Q: The target is a cation transporter from Pseudomonadota, with this sequence: MKKALITLFAAATMLTAVSTAQAADAASGKGTVNKIDTATATVNISHEAIPSIKWPAMTMDFKVADKKVLSGIKAGQAVTFGLTKEAKTGYVISHIEAAK

The starting design is a 78-residue helical minibinder: SKKIPEEKKEKLAKGLAKVLSKYAKNNPSLLAEAMQELMDALDDADELKEKAANVAEAIGGNDEVKKALEDVLRKYLS

Co-folded model of the target and the binder:
């Protein structure tokens, strides 16, 4: 019978593997950085539509998972970025890189 | 029931997203859930109206958020 093993993986996956699995990037996007606030670990991005989550093109602030990923990113820069969906914090940037 | 024209879907999505990102800025999990609910309902005007009412109540600041969402809907869902 399916056992505590499968239930344990499902529960552990919900608590931990969401941040580490391939599904850790629930979406990816591209856009231009307008403003970076390293003190709050946020970045304002004018991004293109993200069809996989049905988001339109828009400008919004994103929290980043680790503010170290903002190193080397500047206002005005074209970027690509990954988003993870966190149960409590919504979509958060997991990685962001200069495009091109 | 009522199908929303493709061109109006993009404008609806942008208008709704703008309202959500303004009023749910400090609650990112609510923002993500609200975005999903509304963007998934863009094909059906009746479903969209119901979901928008629910989202407005969940965000709080009822008068302003509700009015803002209704204004976007009224503009494109007549």

What is the site like?

A: The target's strands supply Met58, Met60 to Lys63, Lys85, Glu86 and Thr89 to Tyr91, while its loops add Ile53 to Pro56, Ala87 and Lys88. Every structure and binding outcome here comes from computation, with nothing measured. Each step mutates the best design so far, called the parent, and is compared with it.

Q: Is it true that K14E+L20I+A34S+V55M would leave binding unaffected?

A: No, predicted binding drops, so the starting design remains the parent. The mutations are spread over the binder's first three helices, but neither design can be placed reliably on the target, so no contacts explain the loss.

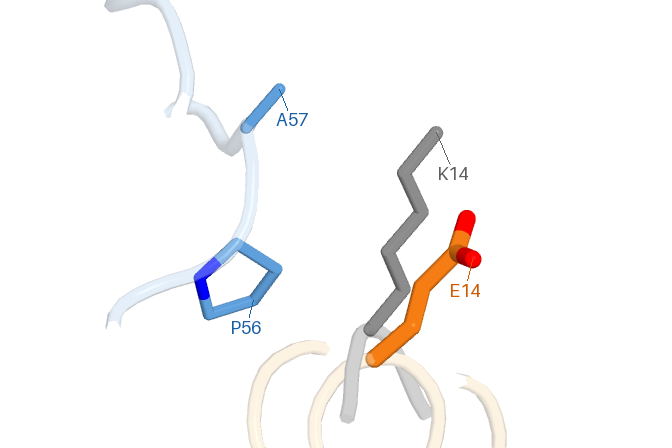
K14E is shown near target Pro56 and Ala57, with the old side chain gray, the new one orange and the target's residues blue. Here and below, any dashes link polar atoms that lie close in one sampled model; the description keeps to bonds found in a majority of the models.

Q: Does Q36M strengthen or weaken the complex?

A: It strengthens the predicted complex greatly, and this variant becomes the parent. With glutamine at this helix 2 position, the binder has no dependable placement. Now its Met36 rests against target Lys85, Gly90 and Tyr91. A flexible, nonpolar side chain probably suits the tyrosine ring and the lysine's hydrocarbon stem better than a polar amide does.

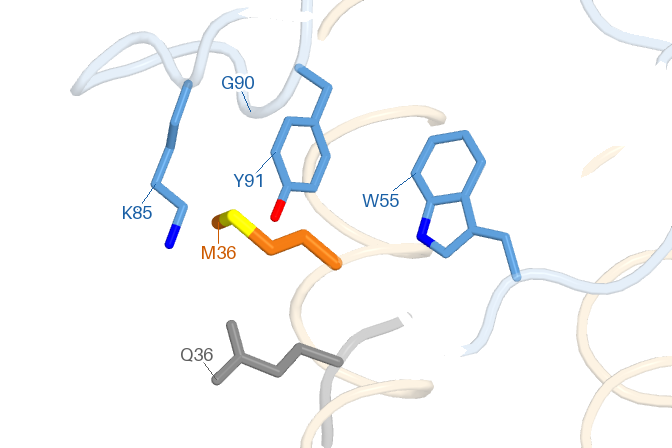
Q36M is shown with target Trp55, Lys85, Gly90 and Tyr91.

Q: A32N: keep or toss, binding-wise?

A: Keep; predicted binding improves. Ala32, in binder helix 2, only grazes target Trp55, Met60 and Thr89 to Tyr91. Asn32 fits against Met60, Gly90 and Tyr91 and hydrogen-bonds to the Tyr91 backbone, which plausibly anchors the helix.

Elsewhere, binder Asp40 gains a salt bridge to target Lys85. Binder Lys14 and Ser29 lose their packing on target Pro56 and Thr89 respectively, and binder Lys9 comes near the like charge of target Lys54.

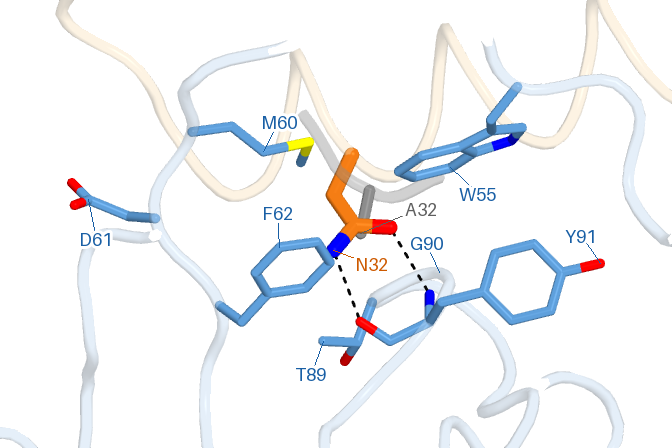
A32N is shown among target residues including Met60, Gly90 and Tyr91.

Q: What's the likely effect of R74K?

A: No real change is predicted, and the parent stays. Neither arginine nor lysine makes lasting contact with the target from this spot in helix 4, and the charge is conserved.

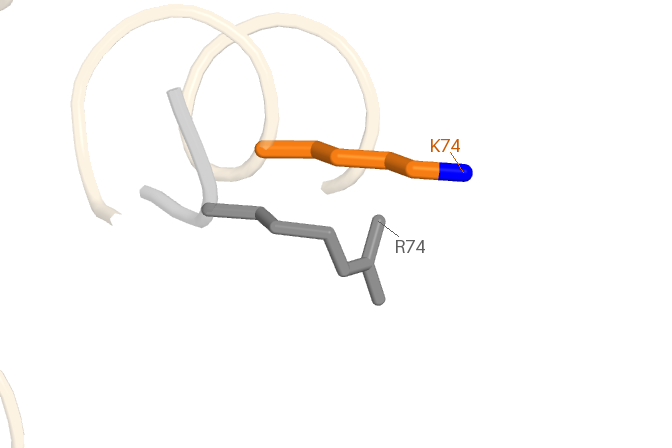
R74K is shown with no target residue near enough to draw.

Q: Is it true that A17T+E33F+E37K+I59L would leave binding unaffected?

A: No, predicted binding rises, and all four are carried forward. In binder helix 2, Glu33 only brushes target Lys88, Thr89 and Gly90, whereas Phe33 lies against Lys88 and Thr89. Binder Lys37 just reaches target Ala87, which Glu37 does not, and binder Met36 now packs there too. In helix 1, Thr17 keeps alanine's contacts with target Pro56 and Met58, and Lys9 no longer faces the charge of target Lys54 so closely. Position 59, in helix 3, stays out of the interface. The broad phenylalanine ring may be what helps, but no mutation is isolated.

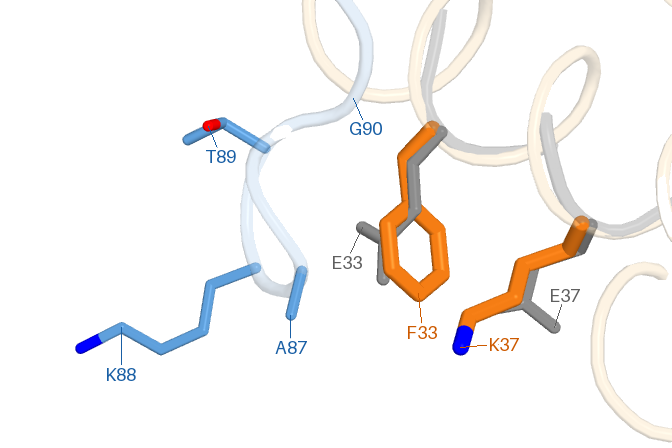
E33F and E37K are shown with target Ala87, Lys88, Thr89 and Gly90.

Q: Does S21V strengthen or weaken the complex?

A: It does neither in the prediction, so Ser21 stays. Either residue merely skims target Met58 from helix 1. Binder Leu31 gains contact with target Met60, and binder Lys9 approaches target Lys54 again, with no evident net effect.

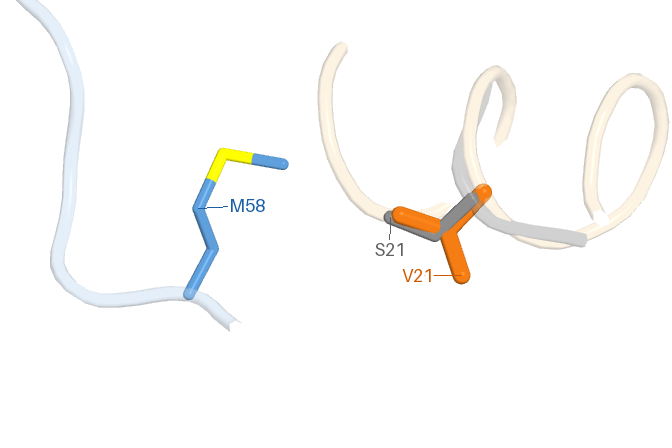
S21V is shown beside target Met58.

Q: A13S+M35H+K37G+L42F: keep or toss?

A: Toss; predicted binding worsens sharply. Binder Met35, in helix 2, sits against target Trp55 and Met58, while histidine there meets Trp55 and Met60. The other mutations all lose contacts: Ala13's light touch on target Lys54 and Pro56, Lys37's on Ala87, and Leu42's packing against Lys54. Binder Asn32 also stops packing on target Tyr91, and Met36 on Ala87. A polar ring on a greasy patch and a helix-loosening glycine could both hurt, but their effects can't be separated from the rest.

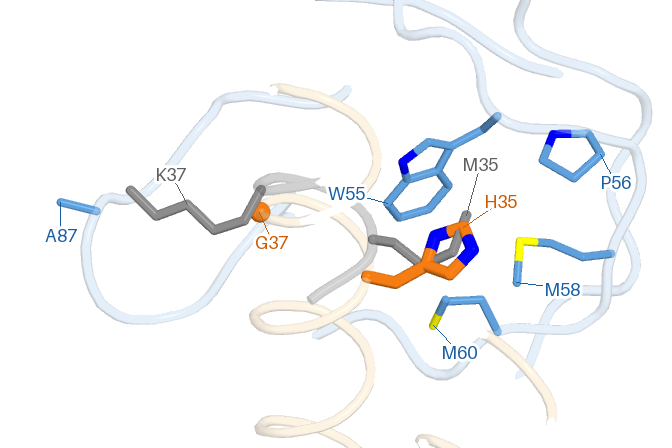
M35H and K37G are shown with target Trp55, Pro56, Met58, Met60 and Ala87.

Q: What's the likely effect of A53E?

A: Computed binding is about the same, so it isn't adopted. Neither alanine nor glutamate engages the target from this helix 3 position, so the new charge presumably has little there to act on.

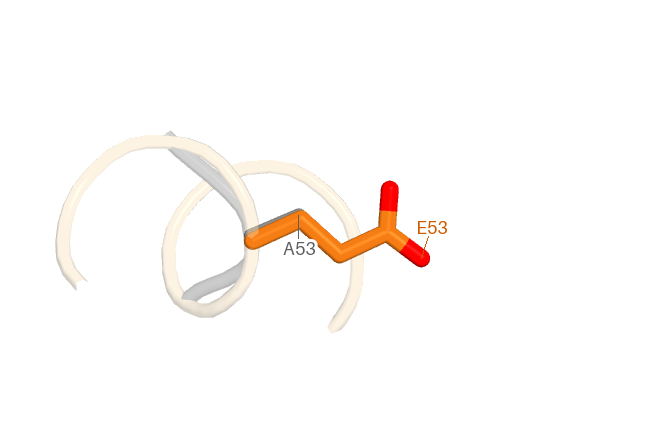
A53E is shown with no target residue within drawing range.

Q: Is it true that L31A would leave binding unaffected?

A: No, binding is predicted to fall, and the parent keeps Leu31. That helix 2 leucine leans on target Met58, whereas alanine meets Met60 instead. Binder Asn32 gains a hydrogen bond to the backbone of target Asp61, but this apparently can't make up for the lost hydrophobic contact.

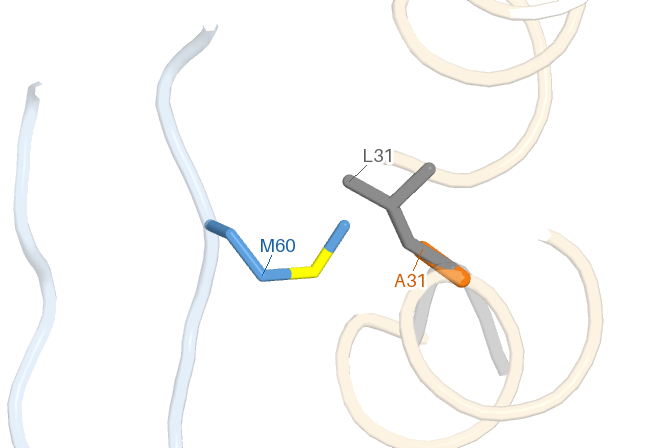
L31A is shown by target Met60, with the old binder laid onto the new pose.

Q: Does N32A strengthen or weaken the complex?

A: It greatly weakens the modelled complex, so Asn32 stays. Going back to alanine removes the hydrogen bond to the backbone of target Tyr91 and leaves only glancing contact with Trp55, Met60, Gly90 and Tyr91. Binder Met36 also loses target Ala87, and binder Lys9 nears target Lys54. This supports the idea of asparagine as an anchor.

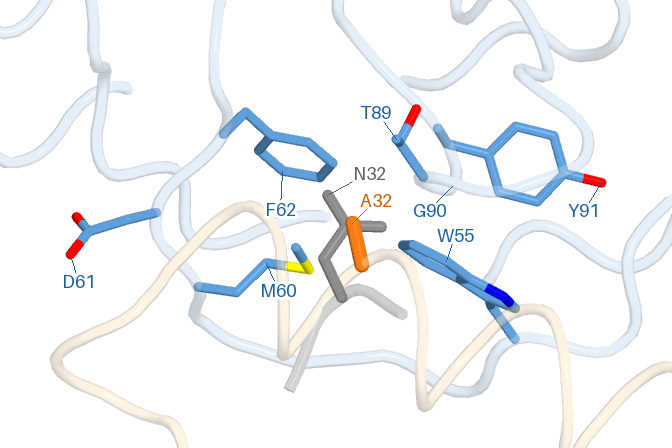
N32A is shown among target residues including Trp55, Met60, Gly90 and Tyr91.

Q: T17I+F33S+M35I+M36V: keep or toss?

A: Toss; computed binding worsens. Binder Ser33 only grazes target Lys88 to Gly90, where phenylalanine packs against Lys88 and Thr89. Val36 retains target Gly90 and Tyr91 but lacks methionine's contacts with Lys85 and Ala87. Ile17 keeps target Pro56 and Met58, and Ile35 adds Met60 to Trp55 and Met58. Binder Ala13 and Ser29 also settle against target Pro56 and Thr89 respectively. The shorter side chains at 33 and 36 may outweigh those gains, though neither is tested alone.

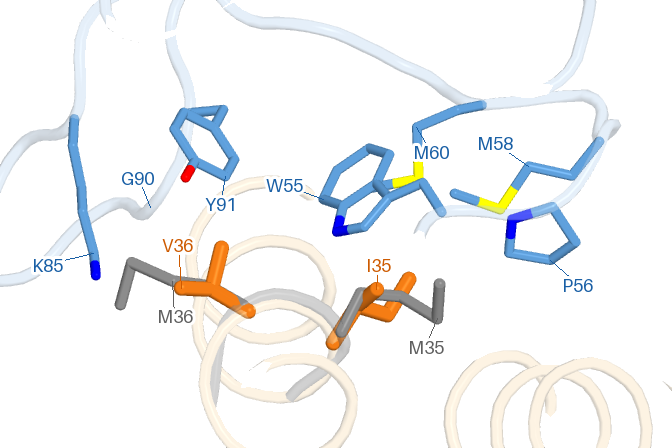
M36V and M35I are shown with target residues including Trp55, Met58, Lys85 and Tyr91.

Q: What's the likely effect of K37R?

A: Likely no real change in predicted binding, and Lys37 stays. Arginine gives up lysine's faint contact with target Ala87, and binder Lys9 comes close to target Lys54. The Ala87 contact at this position seems to contribute little.

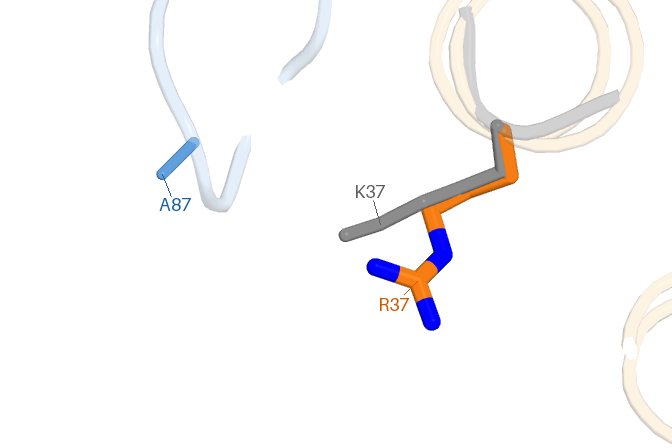
K37R is shown near target Ala87.

Q: Is it true that L31I would leave binding unaffected?

A: No, modelled binding drops, and the mutation is discarded. Like alanine, isoleucine contacts target Met60 in place of Met58. It matches leucine in size and is similarly greasy, but branches closer to the backbone, so shape appears to matter here.

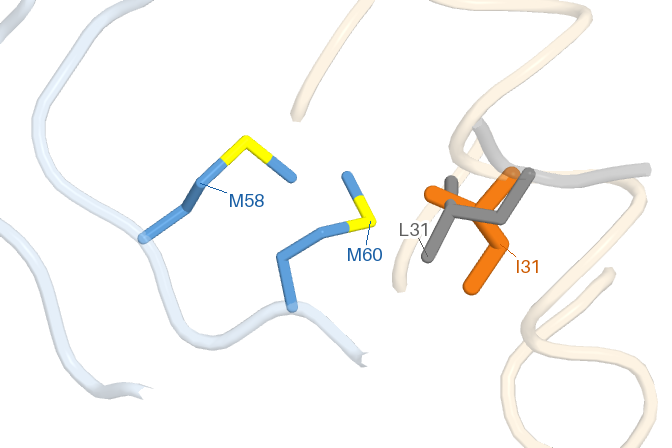
L31I is shown with target Met58 and Met60.

Q: Does K9R+N32D+M35I+D40L strengthen or weaken the complex?

A: It is predicted to weaken it severely, and the parent stands. The variant's placement is too uncertain to read contacts from. In the parent, Lys9 brushes target Lys54, Asn32 bonds to the Tyr91 backbone, Met35 covers Trp55 and Met58, and Asp40 pairs with Lys85. Leucine can't form that salt bridge, and aspartate adds a charge while losing asparagine's side-chain hydrogen-bond donor. Either could contribute.

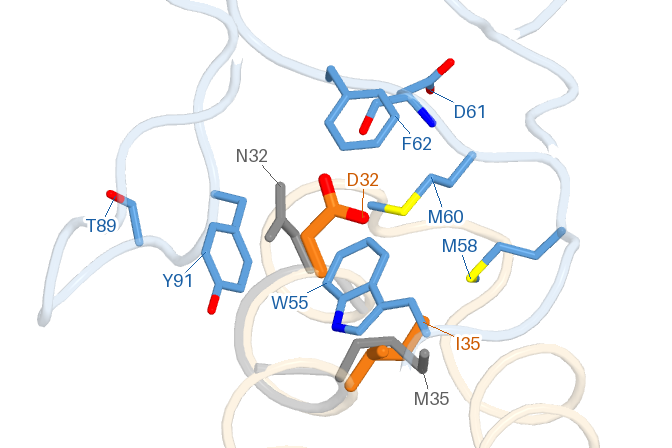
N32D and M35I are shown near target Trp55, Met58, Met60 and Tyr91, with the variant laid onto the parent's pose.

Q: A13V+S21F+P28R+M35Q: keep or toss?

A: Toss; predicted binding is far worse, and no trustworthy arrangement of the complex emerges. The parent's Ala13 and Ser21 touch the target only lightly, while its Pro28, in helix 2, rests on target Asp61 and its Met35 on Trp55 and Met58. Polar glutamine may suit that hydrophobic patch poorly, or the larger residues may crowd the interface, but the cause is unresolved.

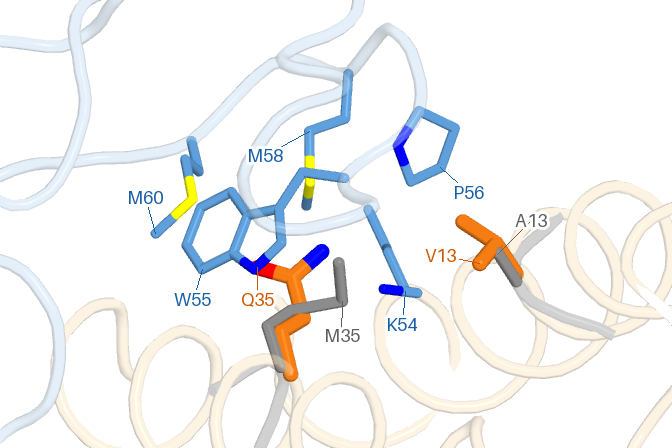
M35Q and A13V are shown near target Lys54, Trp55, Pro56 and Met58, with the variant overlaid on the parent's pose.

Q: What's the likely effect of A13V alone?

A: A loss in binding is predicted, so Ala13 stays. From helix 1, alanine just brushes target Lys54 and Pro56, while valine presses against Pro56. Binder Leu31 also gains target Met60, and binder Asn32 a hydrogen bond to the backbone of target Asp61. These added contacts don't explain the loss, and they show that more contact need not mean a better design.

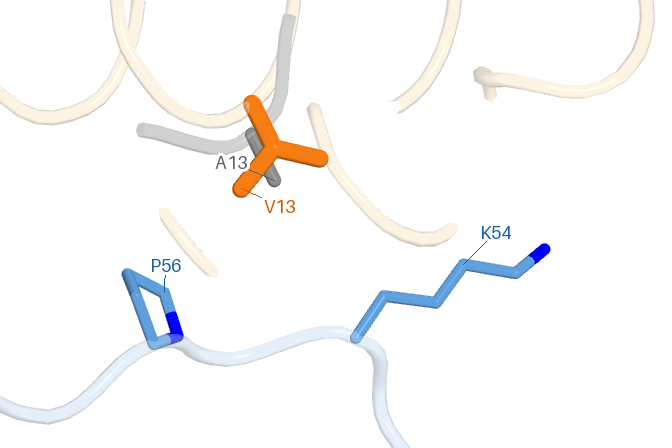
A13V is shown with target Lys54 and Pro56.

Q: Is it true that K9R+T17S+L31P+D40I would leave binding unaffected?

A: No, predicted binding falls steeply, so none is kept. The variant has no reliable docked position. In the parent, Lys9 skims target Lys54, Thr17 meets Pro56 and Met58, Leu31 meets Met58, and Asp40 bridges to Lys85. Proline inside helix 2 may distort it, and isoleucine can't make the salt bridge, though neither effect is isolated.

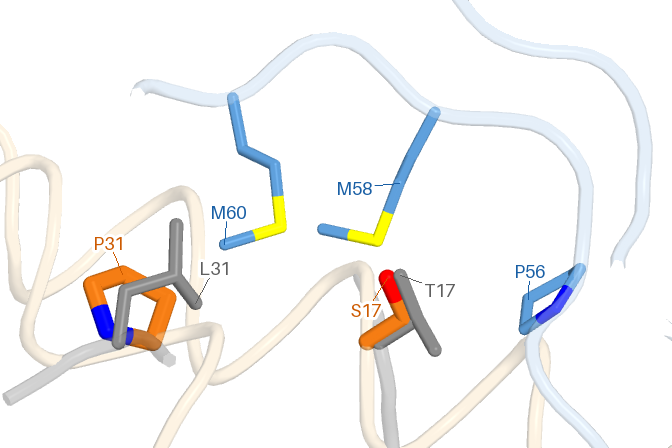
T17S and L31P are shown with target Pro56, Met58 and Met60, with the variant superimposed on the parent's pose.

Q: Does N32V strengthen or weaken the complex?

A: It weakens the predicted complex greatly, and Asn32 is retained. This single mutation leaves the binder without a credible placement. Valine's side chain can't hydrogen-bond to the backbone of target Tyr91, and its branched shape may fit poorly by Met60 and Gly90. Together with the alanine result, that suggests a need for the amide.

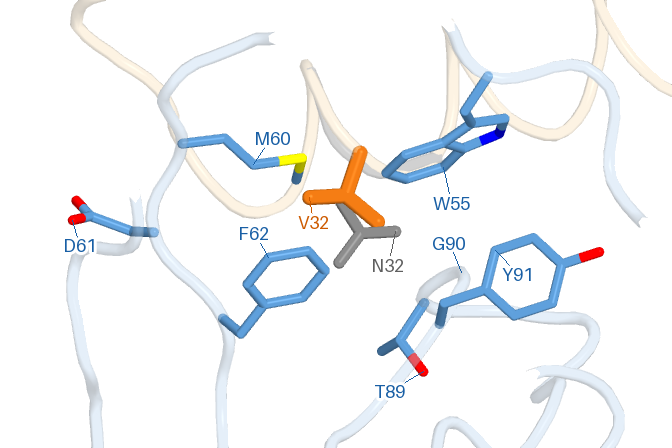
N32V is shown near target Met60, Gly90 and Tyr91, with the variant laid onto the parent's pose.

Q: Which design comes out best overall?

A: The one carrying A17T+A32N+E33F+Q36M+E37K+I59L, which has a confidently modelled interface and far better predicted binding than the start.

Its sequence is: SKKIPEEKKEKLAKGLTKVLSKYAKNNPSLLNFAMMKLMDALDDADELKEKAANVAEALGGNDEVKKALEDVLRKYLS

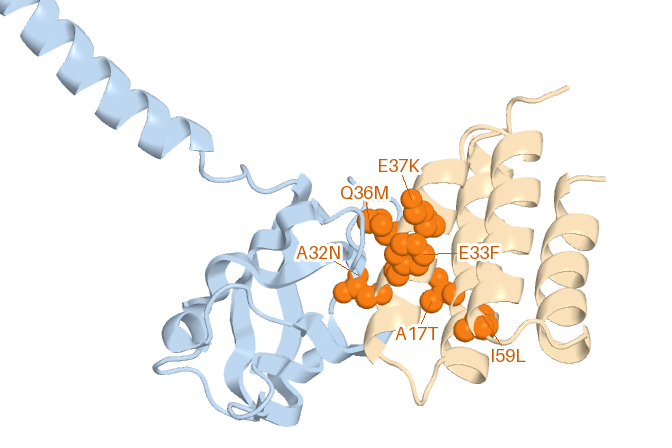
The whole final complex is shown with the target pale blue, the binder pale orange and the side chains that differ from the start as orange spheres.

Q: What does this target want from a binder?

A: The predictions favor an interface carried by binder helix 2. Single mutations give the firmest evidence: a long, nonpolar methionine at 36 against target Lys85, Ala87, Gly90 and Tyr91; an asparagine at 32 bonding to the Tyr91 backbone; and a leucine at 31 on Met58. In helix 1, small Ala13 is preferred over valine.

Combined mutations suggest, less firmly, an aromatic Phe33 on target Lys88 and Thr89, a hydrophobic Met35 on Trp55 and Met58, and an acidic Asp40 opposite Lys85. Other modelled contacts are never tested separately: binder Thr17 on target Pro56 and Met58, Pro28 on Asp61, Met39 on Lys54 and Trp55, and Leu42 on Lys54, which also forms a salt bridge with binder Asp43.

The predictions disfavor alanine or valine at binder position 32 and alanine or isoleucine at 31. They also go against combinations that put proline at 31, make 35 polar, shorten 33 and 36, or remove the charge at 40. The single swaps tried at 21, 37, 53 and 74, at the fringe of the interface or outside it, make little predicted difference.